Biochemist: The target is a DUF448 domain-containing protein from Helicobacter: MCVACRGRFLQHTLQRFQVTQNTLCVFSGVGRSFYICAQCYQDPKALRGVMKRYNIQQITESKGV

The starting antibody Fv is: VH: EVQLVQSGAEVKKPGSSVKVSCKASGGSFSDSAFSWVRQAPGQGLEWMGVILPFIDNANYAQKFQGRVTITADESTSTAYMELSSLRSEDTAVYYCARSYGSGSLLAYWGQGTLVTVSS VL: NFMLTQPHSVSESPGKTVTISCTRSSGDIGMVYVQWYQQRPGSAPTTVIYENSKRPSGVPDRFSGSIDSSSNSASLTISGLKTEDEADYYCQSSEKFVYYVVFGGGTKLTVL

Folding the sequences together gives this model.
């Protein structure tokens, strides 16, 4: 479930992320993780809300999935 | 009330640089994304890149990678776009645009800044 | 990256209905939002449709937007055409998991 919108969007695509050294990264397969949908990732207010919640200061650019 | 006010028109020589400012008022500067979009005379809209002020990170359209720098100053609520190695093809109106709360929607636009590159 | 393809121009008579298409070259158009902008000469663009089908306050309900996943396209439909609708129209979409925006080439609407 998307941590920003909590699934309020129909038919959204989720990507799994983790935080490493205050950087949002694509999930590496080990450790604590969470999901963000594409619609929320493209929304600066929603994205900032996620970054505040998880103490994220940087984003590693993800490739289109 | 949200407003974006851009710096004035500029005339530049080929090979030089230009830096356009975009002063934001109203709303939360840090909750926004600021895109730069240009439009050459008689042509369509061309997205150049974006800054999200709450991260020290900008993304650029591939066409402008290496020539454009987009920055934000939260203390003055101002976004900047600098384009280097100017050519005559860079003659255009340059817009800043603000996204907030509706995905990548460019909800608010500045008045545009005409940059003329001529020898 | 992807492209958004629009017809270069469309025309129709006052009172009629026009549809402007916007076709995405790769990636599912339904996985992200599509916006539509109207631009009159000498002015910055303004939003007529956002999030595929929503209208901002002040945009008349004769403007509508839709998505067709089978053709990987979006459409702007303007019914009851008025001469004031004569403008350039741009669709806009994005990548999924990088902040990257693409505009369509634009469509000149003429109201005859």
């Amino acid at each position: 479930m998307c941590v920003a919108c909590r699934g309020r969007f129909l038919q959204h695509t989720l990507q799994r992320f983790q935080v490493t050294q205050n950087t949002l990264c694509v999930f590496s397969g080990v450790g604590r993780s969470f999901y963000i949908c594409a619609q929320c990732y493209q929304d600066p207010k929603a994205l900032r809300g996620v970054m505040k919640r998880y103490n994220i200061q940087q984003i590693t650019e993800s490739k289109g999935v | 009330e949200v407003q974006l006010v851009q710096s004035g028109a500029e005339v530049k020589k080929p090979g030089s640089s230009v830096k356009v400012s975009c002063k934001a008022s109203g709303g939360s500067f840090s909750d926004s994304a600021f895109s730069w979009v240009r439009q050459a005379p008689g042509q369509g809209l061309e997205w150049m890149g974006v800054i999200l002020p709450f991260i020290d990170n900008a993304n650029y359209a591939q066409k402008f990678q290496g020539r454009v720098t987009i920055t934000a100053d939260e203390s003055t609520s101002t976004a900047y776009m600098e384009l280097s190695s100017l050519r005559s093809e860079d003659t255009a109106v340059y817009y800043c645009a603000r996204s907030y709360g509706s995905g990548s929607l460019l909800a608010y636009w500045g008045q545009g800044t005409l940059v003329t590159v001529s020898s | 990256n992807f492209m958004l393809t629009q017809p270069h121009s469309v025309s129709e008579s006052p009172g009629k209905t026009v549809t402007i298409s916007c076709t995405r070259s790769s990636g599912d158009i339904g996985m992200v939002y599509v916006q539509w902008y109207q631009q009159r000469p000498g002015s910055a663009p303004t939003t007529v449709i956002y999030e595929n089908s929503k209208r901002p306050s002040g945009v008349p309900d004769r403007f509508s937007g839709s998505i067709d996943s089978s053709s990987n396209s979006a459409s702007l439909t303007i019914s009851g055409l008025k001469t004031e609708d004569e403008a350039d129209y741009y669709c806009q979409s994005s990548e999924k998991f990088v902040y990257y925006v693409v505009f369509g080439g634009g469509t000149k609407l003429t109201v005859l």

All structures and binding effects here come from computation, not measurement.

With heavy (HC) and light (LC) chains each numbered sequentially, the first trial pairs LC S94->G with LC K96->P. What happens?

Structural biologist: Both sit in CDR-L3. LC S94 grazes target Q42, while LC K96 rests against target A38 and makes a backbone hydrogen bond to Q42. Predicted affinity is about unchanged. Glycine and proline only brush those partners, and HC S99 and Y100 lose their packing on target P44 and K45. These contacts may contribute little. The starting design remains our reference.

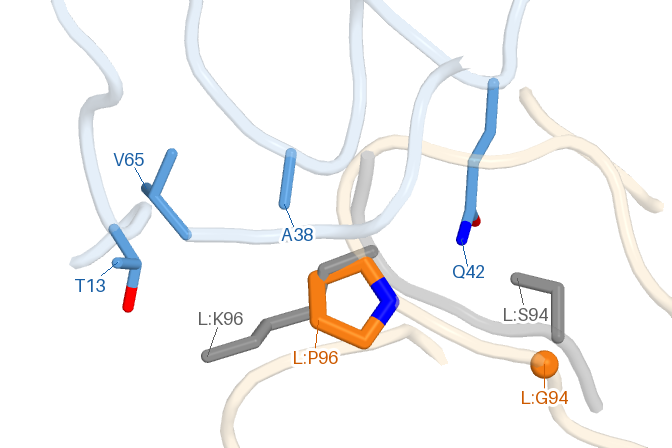
LC K96->P and S94->G with target T13, A38, Q42 and V65, showing old side chains in gray, new ones in orange and target residues in blue. Here and below, any dashes link polar atoms that lie close in one sampled model; a bond that most other predictions lack is treated as absent in the text.

Biochemist: What about HC S30->K in CDR-H1?

Structural biologist: The serine just reaches target R48, and the predicted effect is neutral. Lysine lies against that arginine, but repulsion between like charges may cancel the added contact.

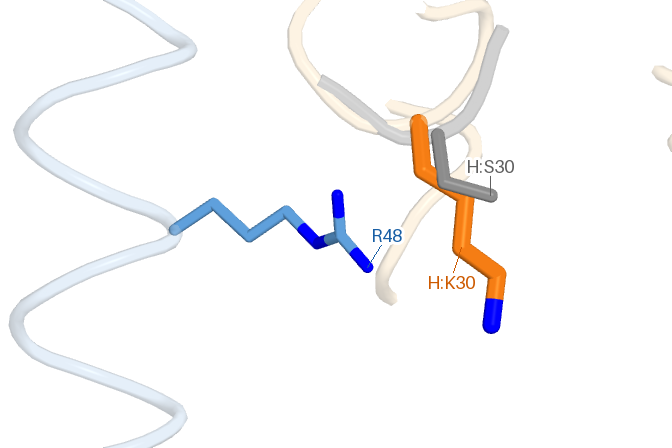
HC S30->K with target R48.

Biochemist: And HC S102->L in CDR-H3?

Structural biologist: This serine skims target D43. The variant comes out level in the prediction. Leucine only brushes target Q39 and D43, and LC M31 loses its backbone hydrogen bond to Q39. These polar neighbors probably offer a hydrophobic side chain little.

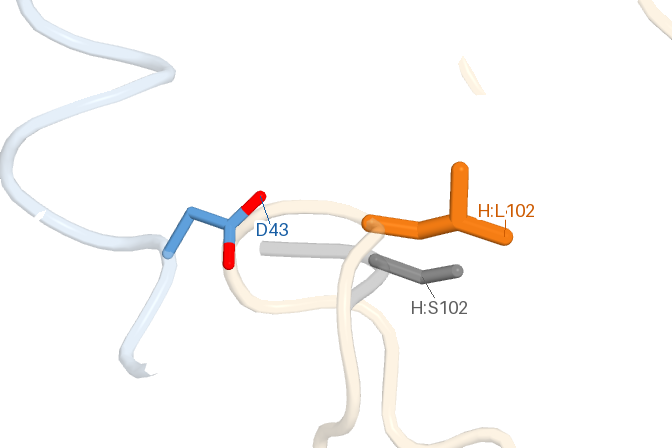
HC S102->L with target D43.

Biochemist: How does HC D31->Q fare together with LC Y99->Q?

Structural biologist: HC D31, in CDR-H1, forms a salt bridge with target R48, and LC Y99, in CDR-L3, leans on target Q42. Predicted affinity falls sharply. No reliable pose emerges, so the new contacts are unknown. Losing the charge pair, the aromatic ring or both could be responsible.

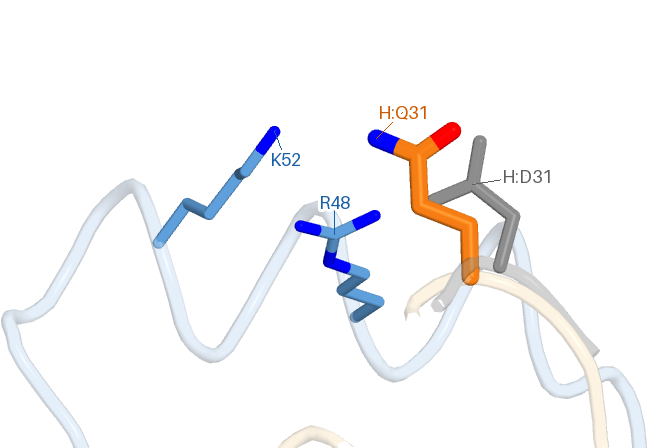
HC D31->Q with target R48 and K52, the variant laid onto the reference's pose.

Biochemist: What does HC D31->E do alone?

Structural biologist: It replaces the same partner of target R48, and predicted affinity holds steady. Glutamate keeps the salt bridge and also packs against the arginine, suggesting that either acidic side chain fits.

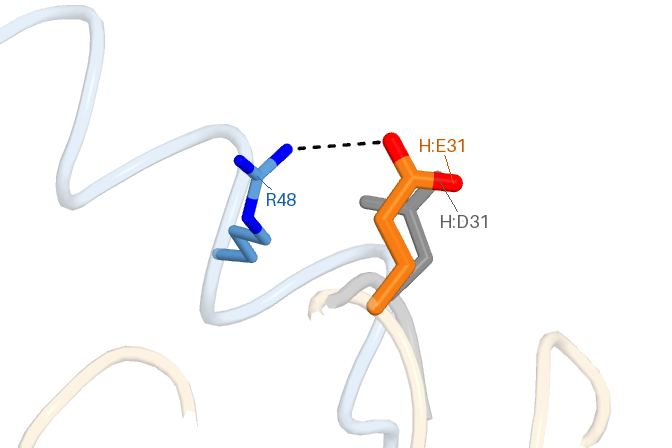
HC D31->E with target R48.

Biochemist: And LC Y99->P?

Structural biologist: Removing the ring that lies against target Q42 is expected to make little difference. Proline finds no lasting contact. HC F54 loses its packing on target P44 and L47, and HC S99 on P44, while LC F97 gains target I36. The tyrosine seems dispensable here, which casts suspicion on HC D31->Q in the earlier pair without proving it responsible.

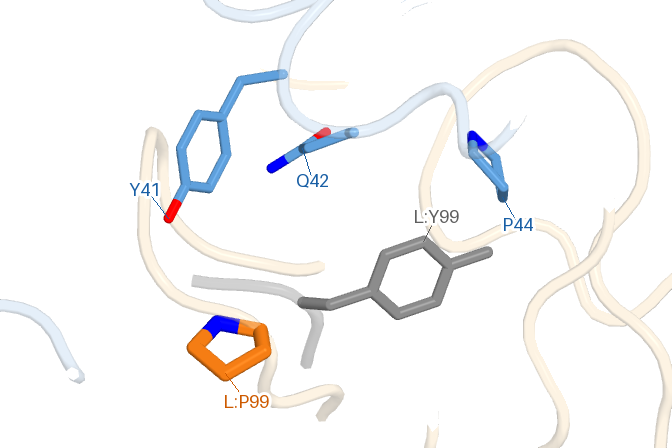
LC Y99->P with target Y41, Q42 and P44.

Biochemist: What comes of HC S30->E with HC G103->S?

Structural biologist: HC S30 grazes target R48, and HC G103, in CDR-H3, lightly touches target Q39, Q42, D43 and P44. The pair ties with the reference in the prediction. Glutamate settles against R48, while serine contacts Q39 and Q42 and hydrogen-bonds to the Q39 backbone. HC Y100 loses its packing on target K45. The contacts don't clearly explain the tie.

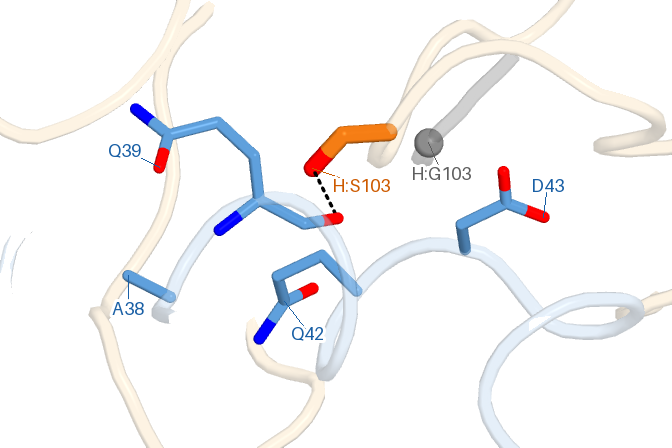
HC G103->S with target A38, Q39, Q42 and D43.

Biochemist: How about LC G30->Y in CDR-L1?

Structural biologist: The glycine hardly reaches target Q39, and predicted affinity stays about the same. Even tyrosine only skims target H12 and Q39, so this position probably lies at the rim.

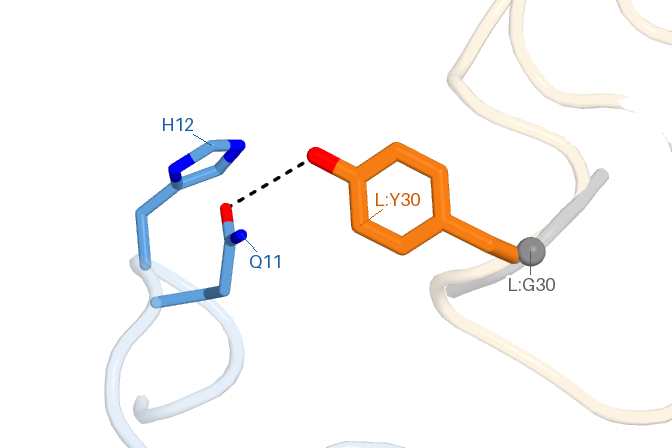
LC G30->Y with target Q11 and H12.

Biochemist: And LC S94->Y?

Structural biologist: The serine makes only glancing contact with target Q42. The predicted effect is positive, and this variant becomes the reference. Tyrosine packs against Q42, plausibly filling space that serine and glycine leave open. The heavy chain's contacts shift too: HC L52 meets target P44, HC I55 meets target Q58, and HC D56 bonds backbone to backbone with target Q57. Meanwhile HC A33 and S99 lose their packing on target P44, and HC Y100 on K45, so the gain may reflect a broader resettling.

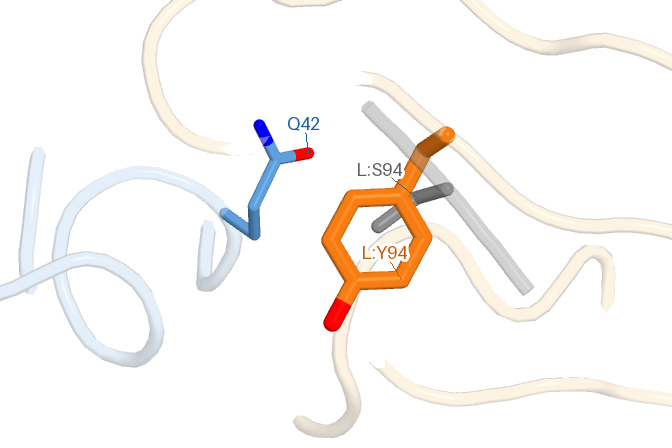
LC S94->Y with target Q42.

Biochemist: What does HC G101->T do?

Structural biologist: In the new reference, this CDR-H3 glycine brushes target D43 and P44. Predicted affinity rises, and the change is carried forward. Threonine rests against D43, although HC D56 loses contact with target Q58. A small polar side chain probably adds contact while suiting its acidic neighbor.

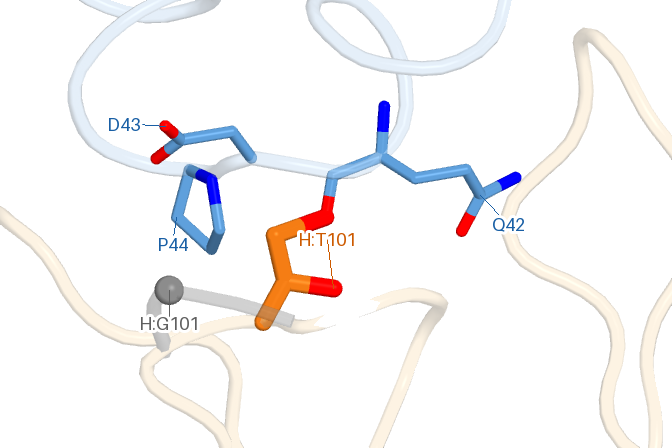
HC G101->T with target Q42, D43 and P44, the old binder laid onto the new pose.

Biochemist: What about HC N57->L in CDR-H2?

Structural biologist: The asparagine lies against target Q58 and hydrogen-bonds to the backbone of target I59. The variant comes out far behind in the prediction and is dropped. Leucine's side chain cannot make that bond and finds no stable partner. HC D56 also loses target Q57 and HC L52 loses target P44, though LC Y33 gains target Q39. The asparagine likely helps hold this loop against the target.

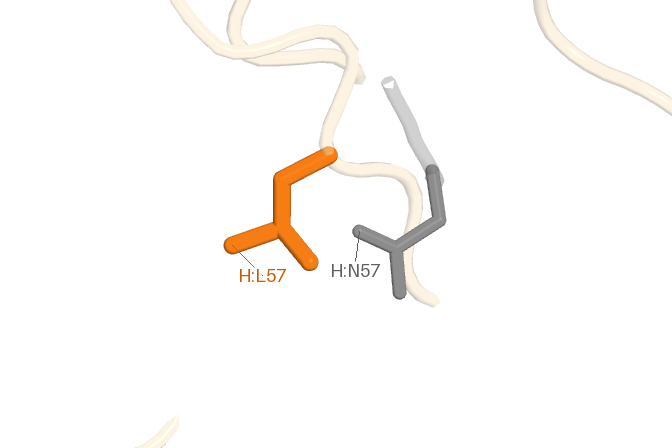
HC N57->L, the old binder laid onto the new pose, with no target residue near enough to draw.

Biochemist: And LC F97->I in CDR-L3?

Structural biologist: The phenylalanine nestles among target L14, Q15, F17, C37, A38 and Y41. This change is expected to hurt badly, so the reference stands. Isoleucine retains packing only with Q15, alongside a backbone hydrogen bond to Y41, and LC E95 loses its backbone bond to target Q42. A smaller, branched side chain apparently cannot fill this largely hydrophobic patch as the ring does.

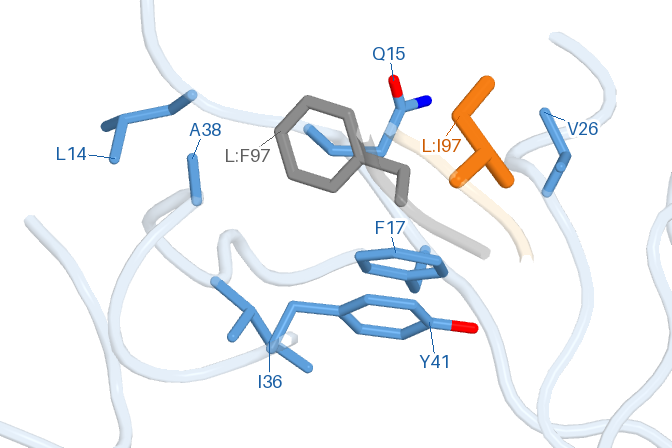
LC F97->I with target L14, Q15, F17, V26, I36, A38 and Y41.

Biochemist: How do HC Y100->D and HC G103->A fare together?

Structural biologist: In the reference, HC Y100 only skims target D43 and P44, and HC G103 grazes target Q42. The pair comes out ahead in the prediction, and both join the reference. Aspartate touches the same residues just as lightly, while alanine bonds backbone to backbone with Q42. HC S104 gains a backbone bond to Q42, and LC F97 reaches target T13. HC S30 loses its packing on target R48, and LC Y99 loses target L47 and a bond to the Q42 backbone. Alanine may steady the loop, but serine there brought no net gain in another pairing, and neither change can be credited alone.

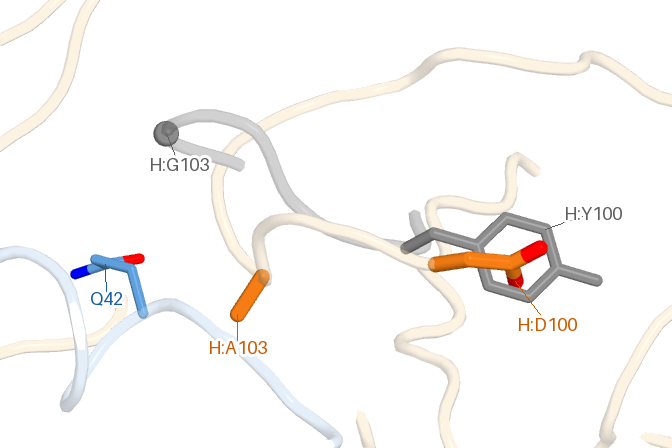
HC G103->A and Y100->D with target Q42, the old binder laid onto the new pose.

Biochemist: What happens with LC Y99->F?

Structural biologist: The tyrosine now contacts target Y41 and Q42 and hydrogen-bonds to the Y41 backbone. The predicted effect is neutral, so tyrosine stays. Phenylalanine gives up the bond, keeps the packing and adds target L47, suggesting the hydroxyl is optional.

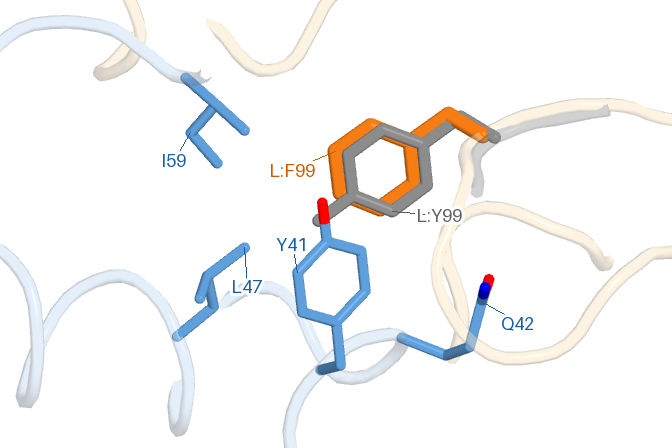
LC Y99->F with target Y41, Q42, L47 and I59.

Biochemist: And HC S30->E alone?

Structural biologist: The serine again just reaches target R48. Predicted affinity hardly moves, so the reference stands. Glutamate packs against R48 without a salt bridge. Elsewhere HC N59 bonds to the backbone of target S62, and HC Q62 and LC N1 engage target V65. The contacts don't explain why these additions bring no gain.

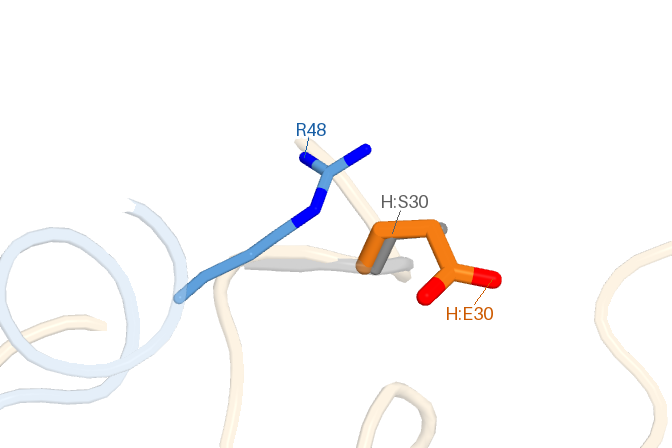
HC S30->E with target R48.

Biochemist: Which design ranks highest overall?

Structural biologist: The one carrying LC S94->Y with HC Y100->D, G101->T and G103->A. It comes out far ahead of the start in the prediction, with moderate confidence in its modelled interface.

Its sequence is: VH: EVQLVQSGAEVKKPGSSVKVSCKASGGSFSDSAFSWVRQAPGQGLEWMGVILPFIDNANYAQKFQGRVTITADESTSTAYMELSSLRSEDTAVYYCARSDTSASLLAYWGQGTLVTVSS VL: NFMLTQPHSVSESPGKTVTISCTRSSGDIGMVYVQWYQQRPGSAPTTVIYENSKRPSGVPDRFSGSIDSSSNSASLTISGLKTEDEADYYCQSYEKFVYYVVFGGGTKLTVL

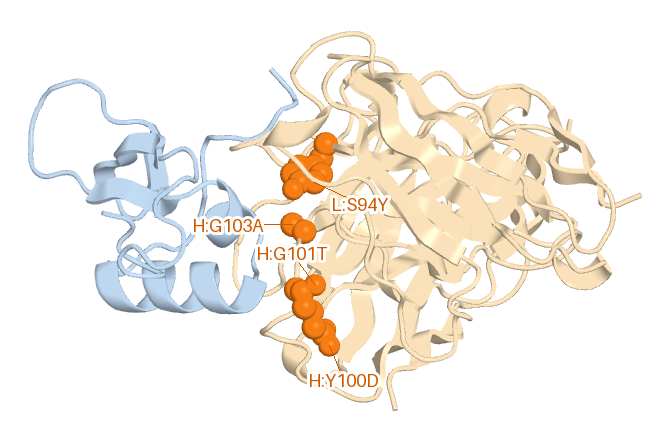
The whole final complex, with the target pale blue, the binder pale orange and side chains that differ from the start as orange spheres.

Biochemist: What does this target want from a binder?

Structural biologist: The predictions favor an aromatic ring at LC 97, against the patch around target F17 and Y41, and a hydrogen-bonding asparagine at HC 57 for the target I59 backbone. Nearby, hydrophobic HC L52, F54 and I55 cover target P44, L47, M51 and I59, though no trial varies them. Around target Q42 and D43, the predictions favor tyrosine at LC 94, threonine at HC 101, and HC D100 and A103 as a pair, with backbone bonds from CDR-H3 and CDR-L3 to Q42. Either acidic residue at HC 31 suits target R48.

They argue against isoleucine at LC 97, leucine at HC 57, and glutamines together at HC 31 and LC 99. The larger side chains tried at HC 30, HC 102 and LC 30 are expected to add little.